Student: The target is a DUF427 domain-containing protein.

Target sequence: MSCATAKIGKTVLAKTDQWECVEGNVYFPRSSLQDSTGAFSLVKCDASTHCPWKGKASYYDIVIAETETVISEAAWYYEEPYKAAQNIKDYIAFYKNKVDVVVVVE

Starting antibody Fv, numbered sequentially along each chain: VH: EVQLLQSGAELVRPGALVKLSCKASGFDVKYLLIHWVKQRPEQGLEWFGWIYPEVDQIIYDPKFQGKASITADTSSNTAYLQLSSLTSEDTAVYYCAGRILYYETERYWGQGTSVTVSS VL: DVLMTQTPLSLPVSLGDQASISCRSSQSLLDEFGNILLEWYLQKPGQSPKLLIYKASNRASGVPDRFSGSGSGTDFTLKISRVEAEDLGVYYCFQRVKSPRTFGGGTKLEIK

In silico complex, binder last:
Amino acid sequence: MSCATAKIGKTVLAKTDQWECVEGNVYFPRSSLQDSTGAFSLVKCDASTHCPWKGKASYYDIVIAETETVISEAAWYYEEPYKAAQNIKDYIAFYKNKVDVVVVVE
Amino acid sequence: EVQLLQSGAELVRPGALVKLSCKASGFDVKYLLIHWVKQRPEQGLEWFGWIYPEVDQIIYDPKFQGKASITADTSSNTAYLQLSSLTSEDTAVYYCAGRILYYETERYWGQGTSVTVSS
Amino acid sequence: DVLMTQTPLSLPVSLGDQASISCRSSQSLLDEFGNILLEWYLQKPGQSPKLLIYKASNRASGVPDRFSGSGSGTDFTLKISRVEAEDLGVYYCFQRVKSPRTFGGGTKLEIK
């Protein structure tokens, strides 16, 4: 059974059996976010980057509710990706140096 | 200058309900993390919850869940604390305290609201 | 809940003395990012609490350098190198590593 999980410490951010992998990054569908539990929040920040074939990336800070810990610019997504990246539209990827992203195949 | 102005003193009977306000000025309450703290007469401080209105996130001390209801109204720039089923144990000063989430060096405390539950 | 134990409960001093206040927690206040989520507050008579120290050892804005915090794990100390009249009041330690947040019972700094 294959599963992708993103977490910070004990806080699970996302868990899914369906994800996209693009350029070594795991892109989580928004339905897989565990944000309804109140354990964390995604807060849009002013950062952006541009990829020639994916488009403009927008960024989130992650706020861990229990400790009020802010992990700055820890996640990104493409709101209006170019045609070649429509499969990751609004999906969320996390920086692996800030978020523990684990994929288990089988 | 960020300031929190709390509503005036309350004298209420047991079993009543009271709603206390904490109005922010000089900053948008939407972006404040607002804590609520209780202090009974001549006693220490007791935290019981916070709200972050930007993402509508609320955390309670489980001991106060059901007793306390924390809300915010961004259109009036005001956070609220509602206390229900009041008893003599609820007689206290109630503080709101705000923090700008990305800024660790300051806290913004209201002046406190005295609630007296008298039979 | 994380129990926060302060000693002493009352600390009589003369102005100019050094003062030292202890706070012990029932569990570590270290988060997974290496931050020690301990704060110190001063509540002067008739006033709201005021932040002195955050993350165990960092002075808040406008706090004089005669205040210093130290400690790690479960054992923390607030020191005042030369007590002034404006320093009198009740000192609280506070943890925010776990919910619910908890305060220590307070230490009253008062004149002999």

All structures and binding effects here are computed estimates, untested by experiment.

For the first step, do light Glu32→Ser and Leu37→Tyr make this a weaker binder?

Tutor: Yes, it is predicted to be weaker. Light Glu32 originally rests against target Gly9, and light Leu37 against target Thr67, both in target loops. The variant cannot be placed reliably, and neither substitution can be blamed individually.

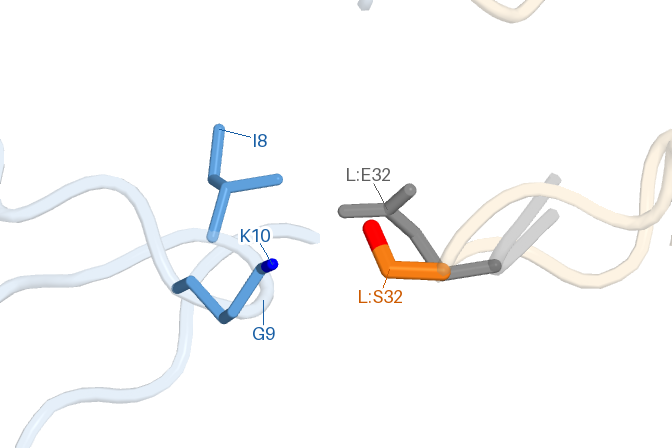
Light Glu32→Ser near target Ile8, Gly9 and Lys10, with the old side chain gray, the new one orange and target residues blue. These views use one predicted model apiece and draw its polar contacts as dashes; the description keeps to bonds found in a majority of the models.

Student: Is it true that heavy Arg99→His with light Arg96→Lys would leave binding unaffected?

Tutor: No, predicted binding rises, and this becomes the working design. Heavy Arg99 forms a salt bridge with target Glu68 and hydrogen-bonds to its backbone; histidine instead hydrogen-bonds to its side chain. Light 96 trades a hydrogen bond to target Thr67's backbone for a salt bridge with Glu68, while light Ser99 gains packing against target Glu66. Together, the substitutions may suit this acidic loop better by supplying the positive charge from another position.

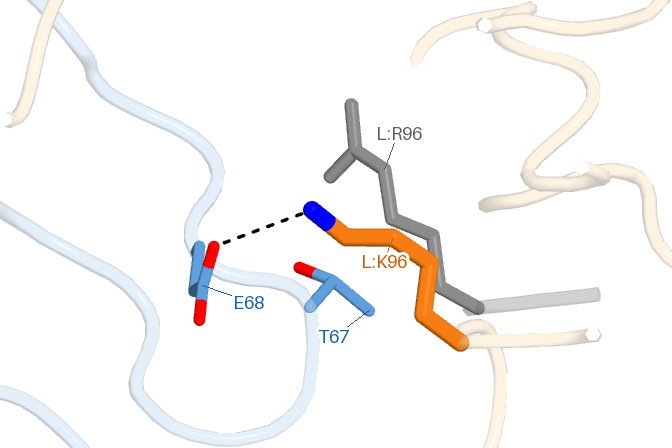
Light Arg96→Lys beside target Thr67 and Glu68.

Student: So if I add heavy Val55→Thr, does binding go down?

Tutor: Yes, predicted binding drops sharply. Valine lies against Ser41 on a target strand, and with threonine no dependable binding arrangement emerges. Threonine has nearly the same shape but swaps a methyl for a hydroxyl, suggesting that this spot needs a nonpolar surface.

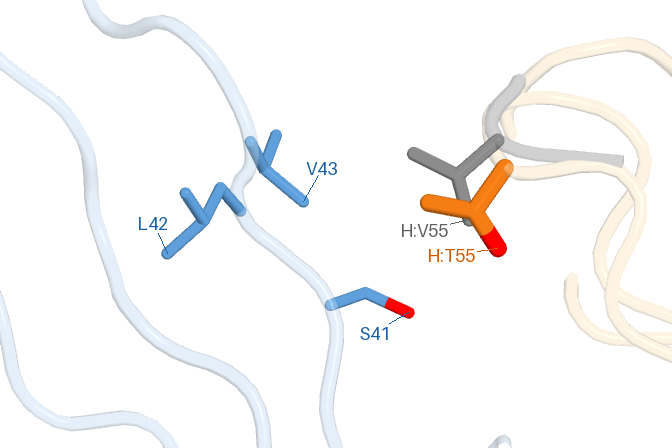
Heavy Val55→Thr, overlaid on the earlier design's pose, with target Ser41, Leu42 and Val43.

Student: Is light Leu30→Val better, worse or the same as the working design?

Tutor: About the same in the predictions. Neither side chain keeps a steady contact with the target, which probably explains the tolerance. Leucine stays.

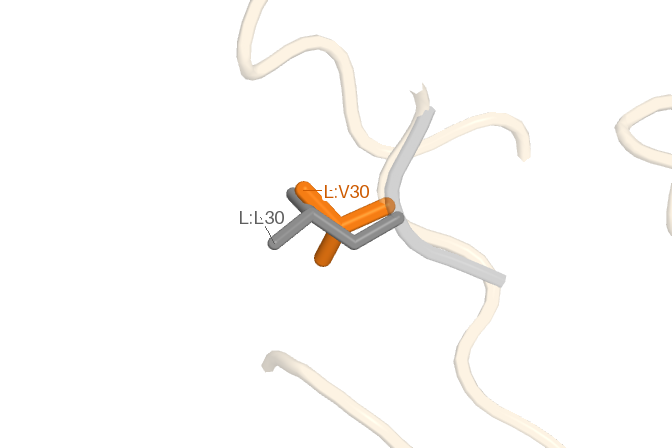
Light Leu30→Val, with no target residue close enough to draw.

Student: Does light Arg101→Lys weaken binding?

Tutor: No, modelled binding is essentially unchanged. Lysine keeps the hydrogen bond to target Glu66's backbone but loses arginine's salt bridge and packing with target Glu68. Meanwhile, heavy Leu101 exchanges contact with target Val63 for Glu68, and light Ser99 trades packing against Glu66 for a hydrogen bond. These shifts may offset the loss. Arginine stays.

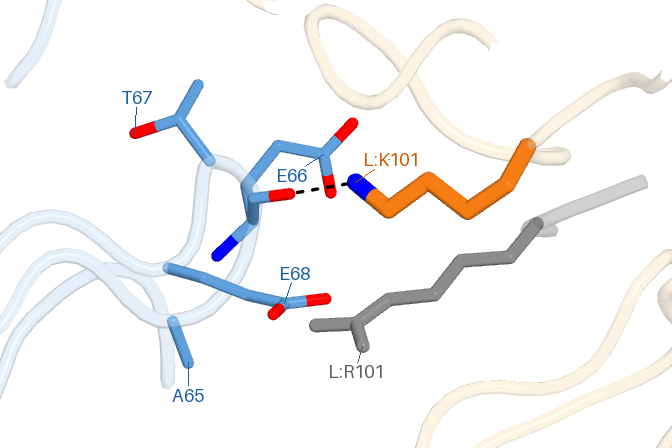
Light Arg101→Lys beside target Ala65, Glu66, Thr67 and Glu68.

Student: Would heavy Val55→Tyr with light Glu32→Gln leave binding unaffected?

Tutor: No, it is expected to fall steeply. Heavy Val55 touches target Ser41, and light Glu32 now hydrogen-bonds to the backbone of target Gly9 and Lys10. The variant's placement is uncertain. Tyrosine may crowd the strand, and glutamine removes a charge near Lys10, but this step cannot separate those effects.

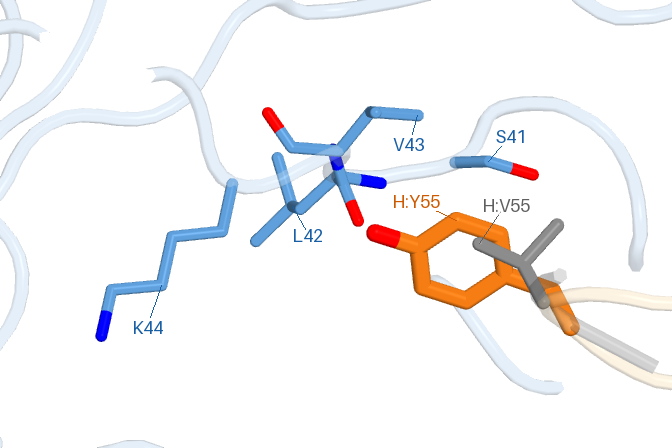
Heavy Val55→Tyr, overlaid on the earlier design's pose, with target Ser41 through Lys44.

Student: If I introduce heavy Val55→Thr with light Val97→Ala, does binding go down?

Tutor: Yes, the predicted drop is large. Beforehand, heavy Val55 meets target Ser41, while light Val97 only grazes target Glu66 and Thr67. The new contacts are unresolved, but threonine alone gives a similar loss, so alanine need not be responsible.

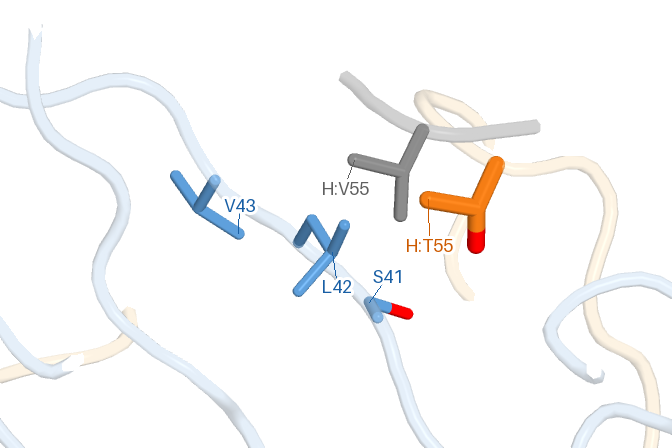
Heavy Val55→Thr near target Ser41, Leu42 and Val43.

Student: Can you tell me whether heavy Tyr102→Trp is better, worse or the same?

Tutor: Far worse, by prediction. Tyrosine hydrogen-bonds to target Asp61 and leans against both it and target Val70. The tryptophan variant has no trustworthy fit. Its larger ring lacks the hydroxyl, so it plausibly disturbs both bonding and packing on these strands.

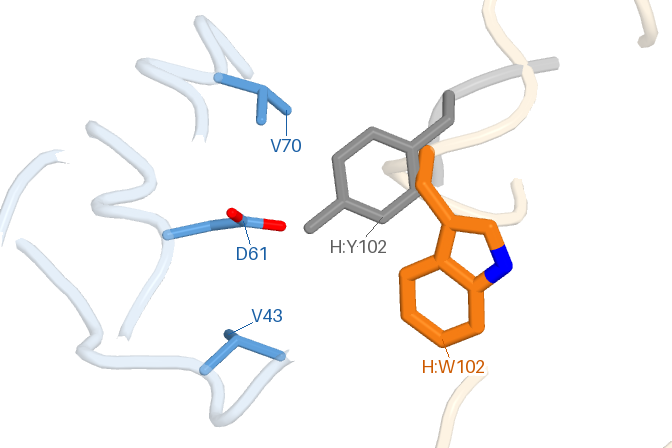
Heavy Tyr102→Trp with target Val43, Asp61 and Val70.

Student: Do heavy His99→Tyr and Tyr102→Val make a weaker binder?

Tutor: Yes, much weaker in the model. The substitutions remove the histidine bonded to target Glu68 and the tyrosine bonded to target Asp61, and no clear arrangement follows. Valine's side chain cannot hydrogen-bond, and tyrosine may be too long at heavy 99; either could contribute.

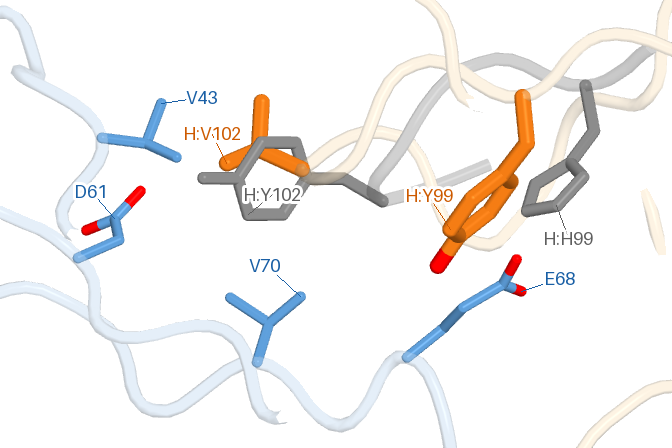
Heavy Tyr102→Val and His99→Tyr with target Val43, Asp61, Glu68 and Val70.

Student: Is binding unaffected by heavy Val55→Thr combined with light Val97→Ala and Arg101→Lys?

Tutor: No, computed binding drops. The original residues reach target Ser41 and the stretch from Glu66 to Glu68, but their replacements cannot be located with confidence. Threonine is again the likely cause. The contacts do not explain why the loss is milder with lysine included.

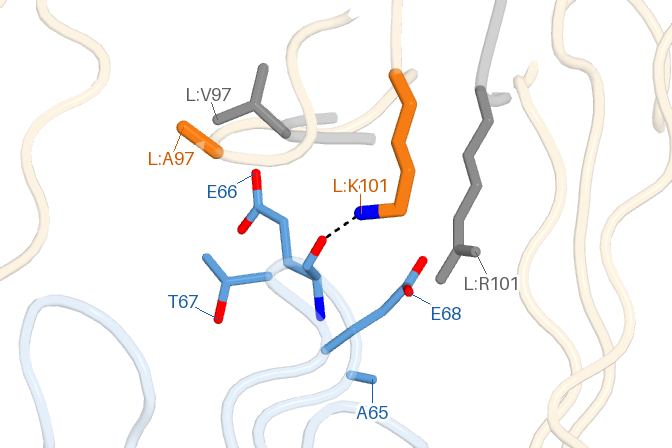
Light Arg101→Lys and Val97→Ala beside target Ala65 through Glu68.

Student: So if I combine heavy Val55→Thr and Asp56→Asn with light Ala60→Ser, does binding go down?

Tutor: Yes, it is predicted to drop. Neither heavy Asp56 nor light Ala60 consistently touches the target, and the variant's position is unclear. Disturbing heavy Val55's contact with target Ser41 remains the simplest explanation.

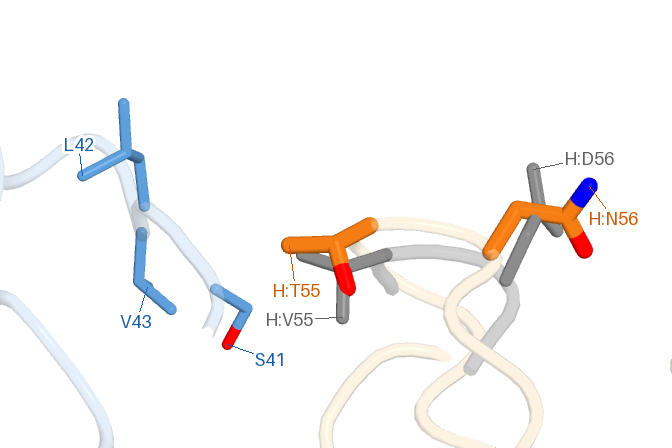
Heavy Val55→Thr and Asp56→Asn near target Ser41, Leu42 and Val43.

Student: Is heavy Leu101→Phe better, worse or the same?

Tutor: Much worse, according to the predictions. Leucine nestles against target Val63 and Val70, a hydrophobic patch on the strands. Phenylalanine yields no convincing complex. Since it is also hydrophobic, its bulk and rigid ring are probably the problem.

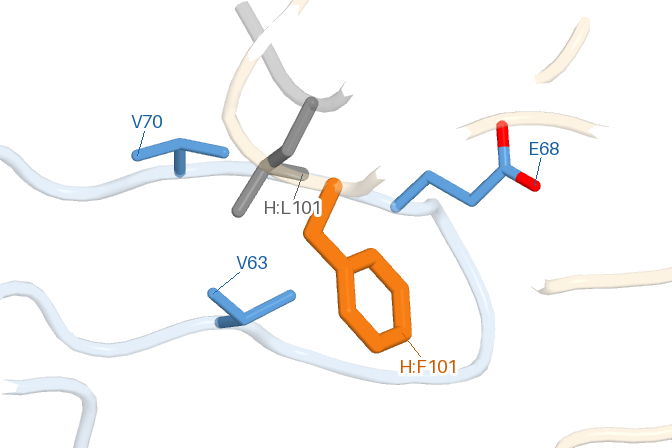
Heavy Leu101→Phe with target Val63, Glu68 and Val70.

Student: Does heavy Leu33→Ile, together with light Val97→Ala and Ser99→Leu, make a weaker binder?

Tutor: No, a stronger one is predicted, and all three enter the working design. Light Leu99 keeps serine's packing against target Glu66, though not its backbone hydrogen bond. Light Ala97 still just brushes target Glu66 and Thr67. Heavy Ile33 touches target Glu68 less than leucine does, and Glu68 also loses a hydrogen bond from heavy His35 and packing from light Arg101. However, heavy Val55 now reaches target Val43. Better nonpolar packing may outweigh the losses, but no single substitution can take the credit.

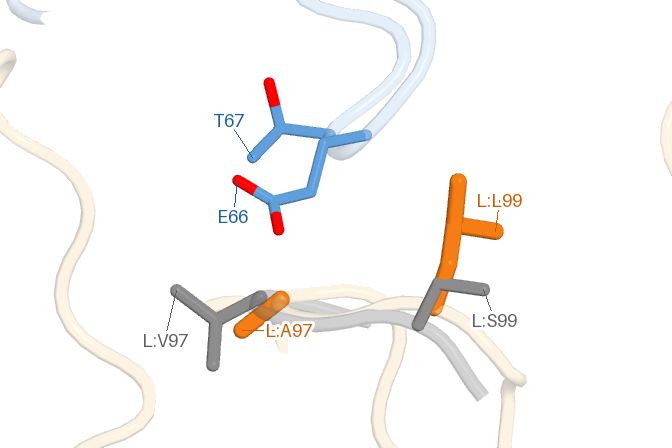
Light Ser99→Leu and Val97→Ala beside target Glu66 and Thr67.

Student: Is it true that heavy Val55→Ile would leave binding unaffected?

Tutor: No, predicted binding falls sharply. Isoleucine keeps the contact with target Ser41 but loses Val43, although heavy His35 regains its bond to target Glu68. Alongside the threonine and tyrosine variants, this suggests that size matters here as well as nonpolar character.

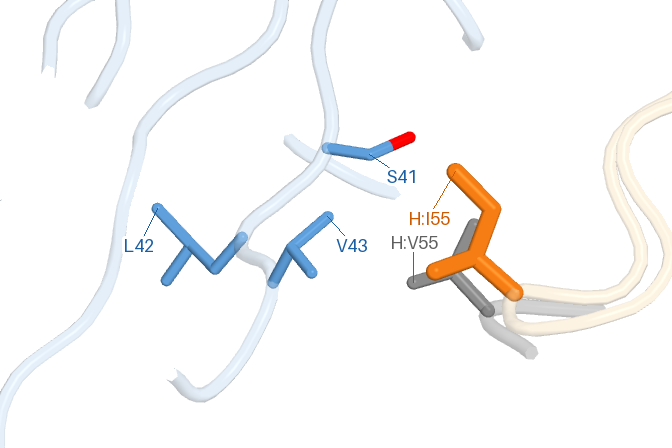
Heavy Val55→Ile near target Ser41, Leu42 and Val43.

Student: If I introduce heavy Gln57→Glu, does binding go down?

Tutor: Yes, modelled binding drops. Glutamine hydrogen-bonds to target Gly38's backbone, whereas glutamate bonds to target Ser41. Heavy His35 also regains target Glu68, and light Phe33 reaches target Ile71. These gains do not explain a decline; losing a hydrogen-bond donor or adding a charge may cost more than they return.

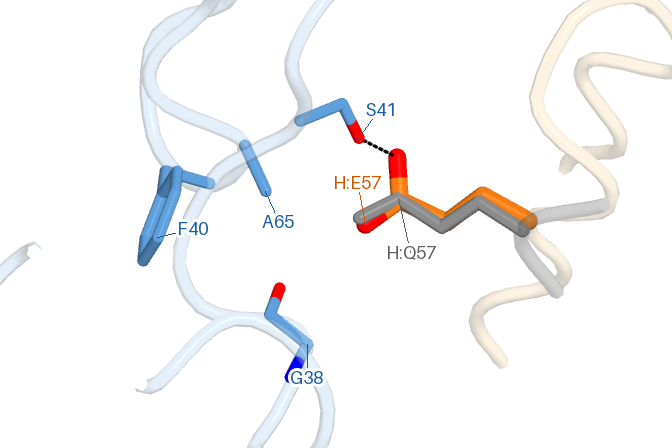
Heavy Gln57→Glu with target Gly38, Phe40, Ser41 and Ala65.

Student: Is light Leu37→Gly better, worse or the same as the working design?

Tutor: Better in the predictions, so it is kept. Glycine gives up leucine's contact with target Thr67, but light Asp31 now lies against that threonine, and light Phe33 gains target Ile64. Removing the side chain may let this light-chain loop settle more closely.

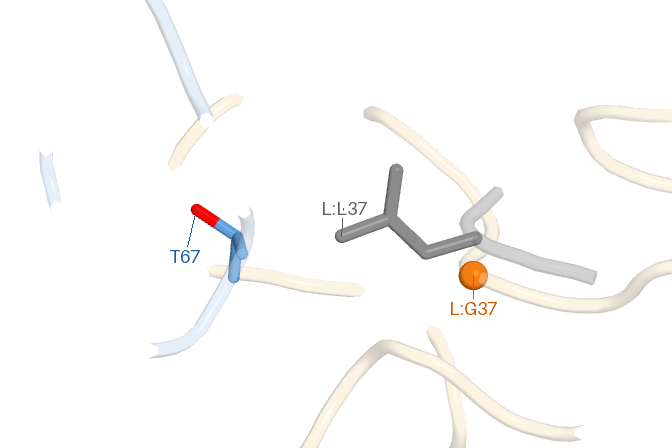
Light Leu37→Gly near target Thr67.

Student: Which design is best overall?

Tutor: The one carrying heavy Leu33→Ile and Arg99→His with light Leu37→Gly, Arg96→Lys, Val97→Ala and Ser99→Leu. It is predicted to bind far better than the start, with moderate confidence in its interface.

Its sequence is: VH: EVQLLQSGAELVRPGALVKLSCKASGFDVKYLIIHWVKQRPEQGLEWFGWIYPEVDQIIYDPKFQGKASITADTSSNTAYLQLSSLTSEDTAVYYCAGHILYYETERYWGQGTSVTVSS VL: DVLMTQTPLSLPVSLGDQASISCRSSQSLLDEFGNIGLEWYLQKPGQSPKLLIYKASNRASGVPDRFSGSGSGTDFTLKISRVEAEDLGVYYCFQKAKLPRTFGGGTKLEIK

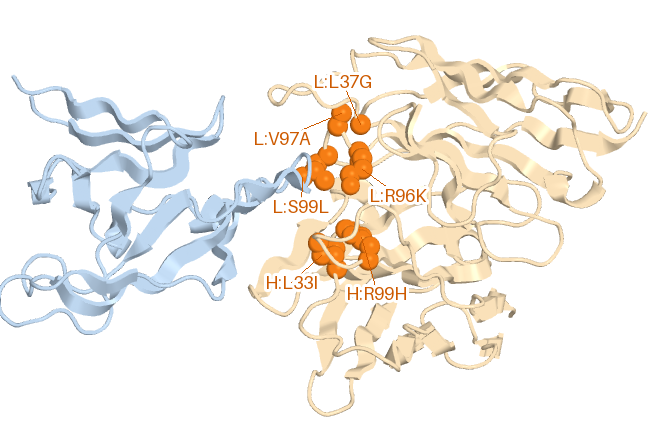
The whole final complex, with the target pale blue, the binder pale orange and side chains that differ from the start as orange spheres.

Student: What does this target want from a binder?

Tutor: Around target Glu66 and Glu68, the predictions favor positive charges and hydrogen-bond donors: light Lys96, light Arg101 and heavy His99, with light Leu99 providing packing. Lysine is tolerated at light 101.

Along the strands, they favor closely sized side chains: heavy Val55 against target Ser41 and Val43, heavy Leu101 against target Val63 and Val70, and heavy Tyr102 offering its hydroxyl to target Asp61. Other aromatics add coverage, with heavy Trp50 on target Ala65 and light Phe33 on target Ile8, Ile64 and Thr69. Glycine is preferred over leucine at light 37.

They argue against a polar or larger residue at heavy 55, glutamate at heavy 57, and extra aromatic bulk at heavy 101 or 102.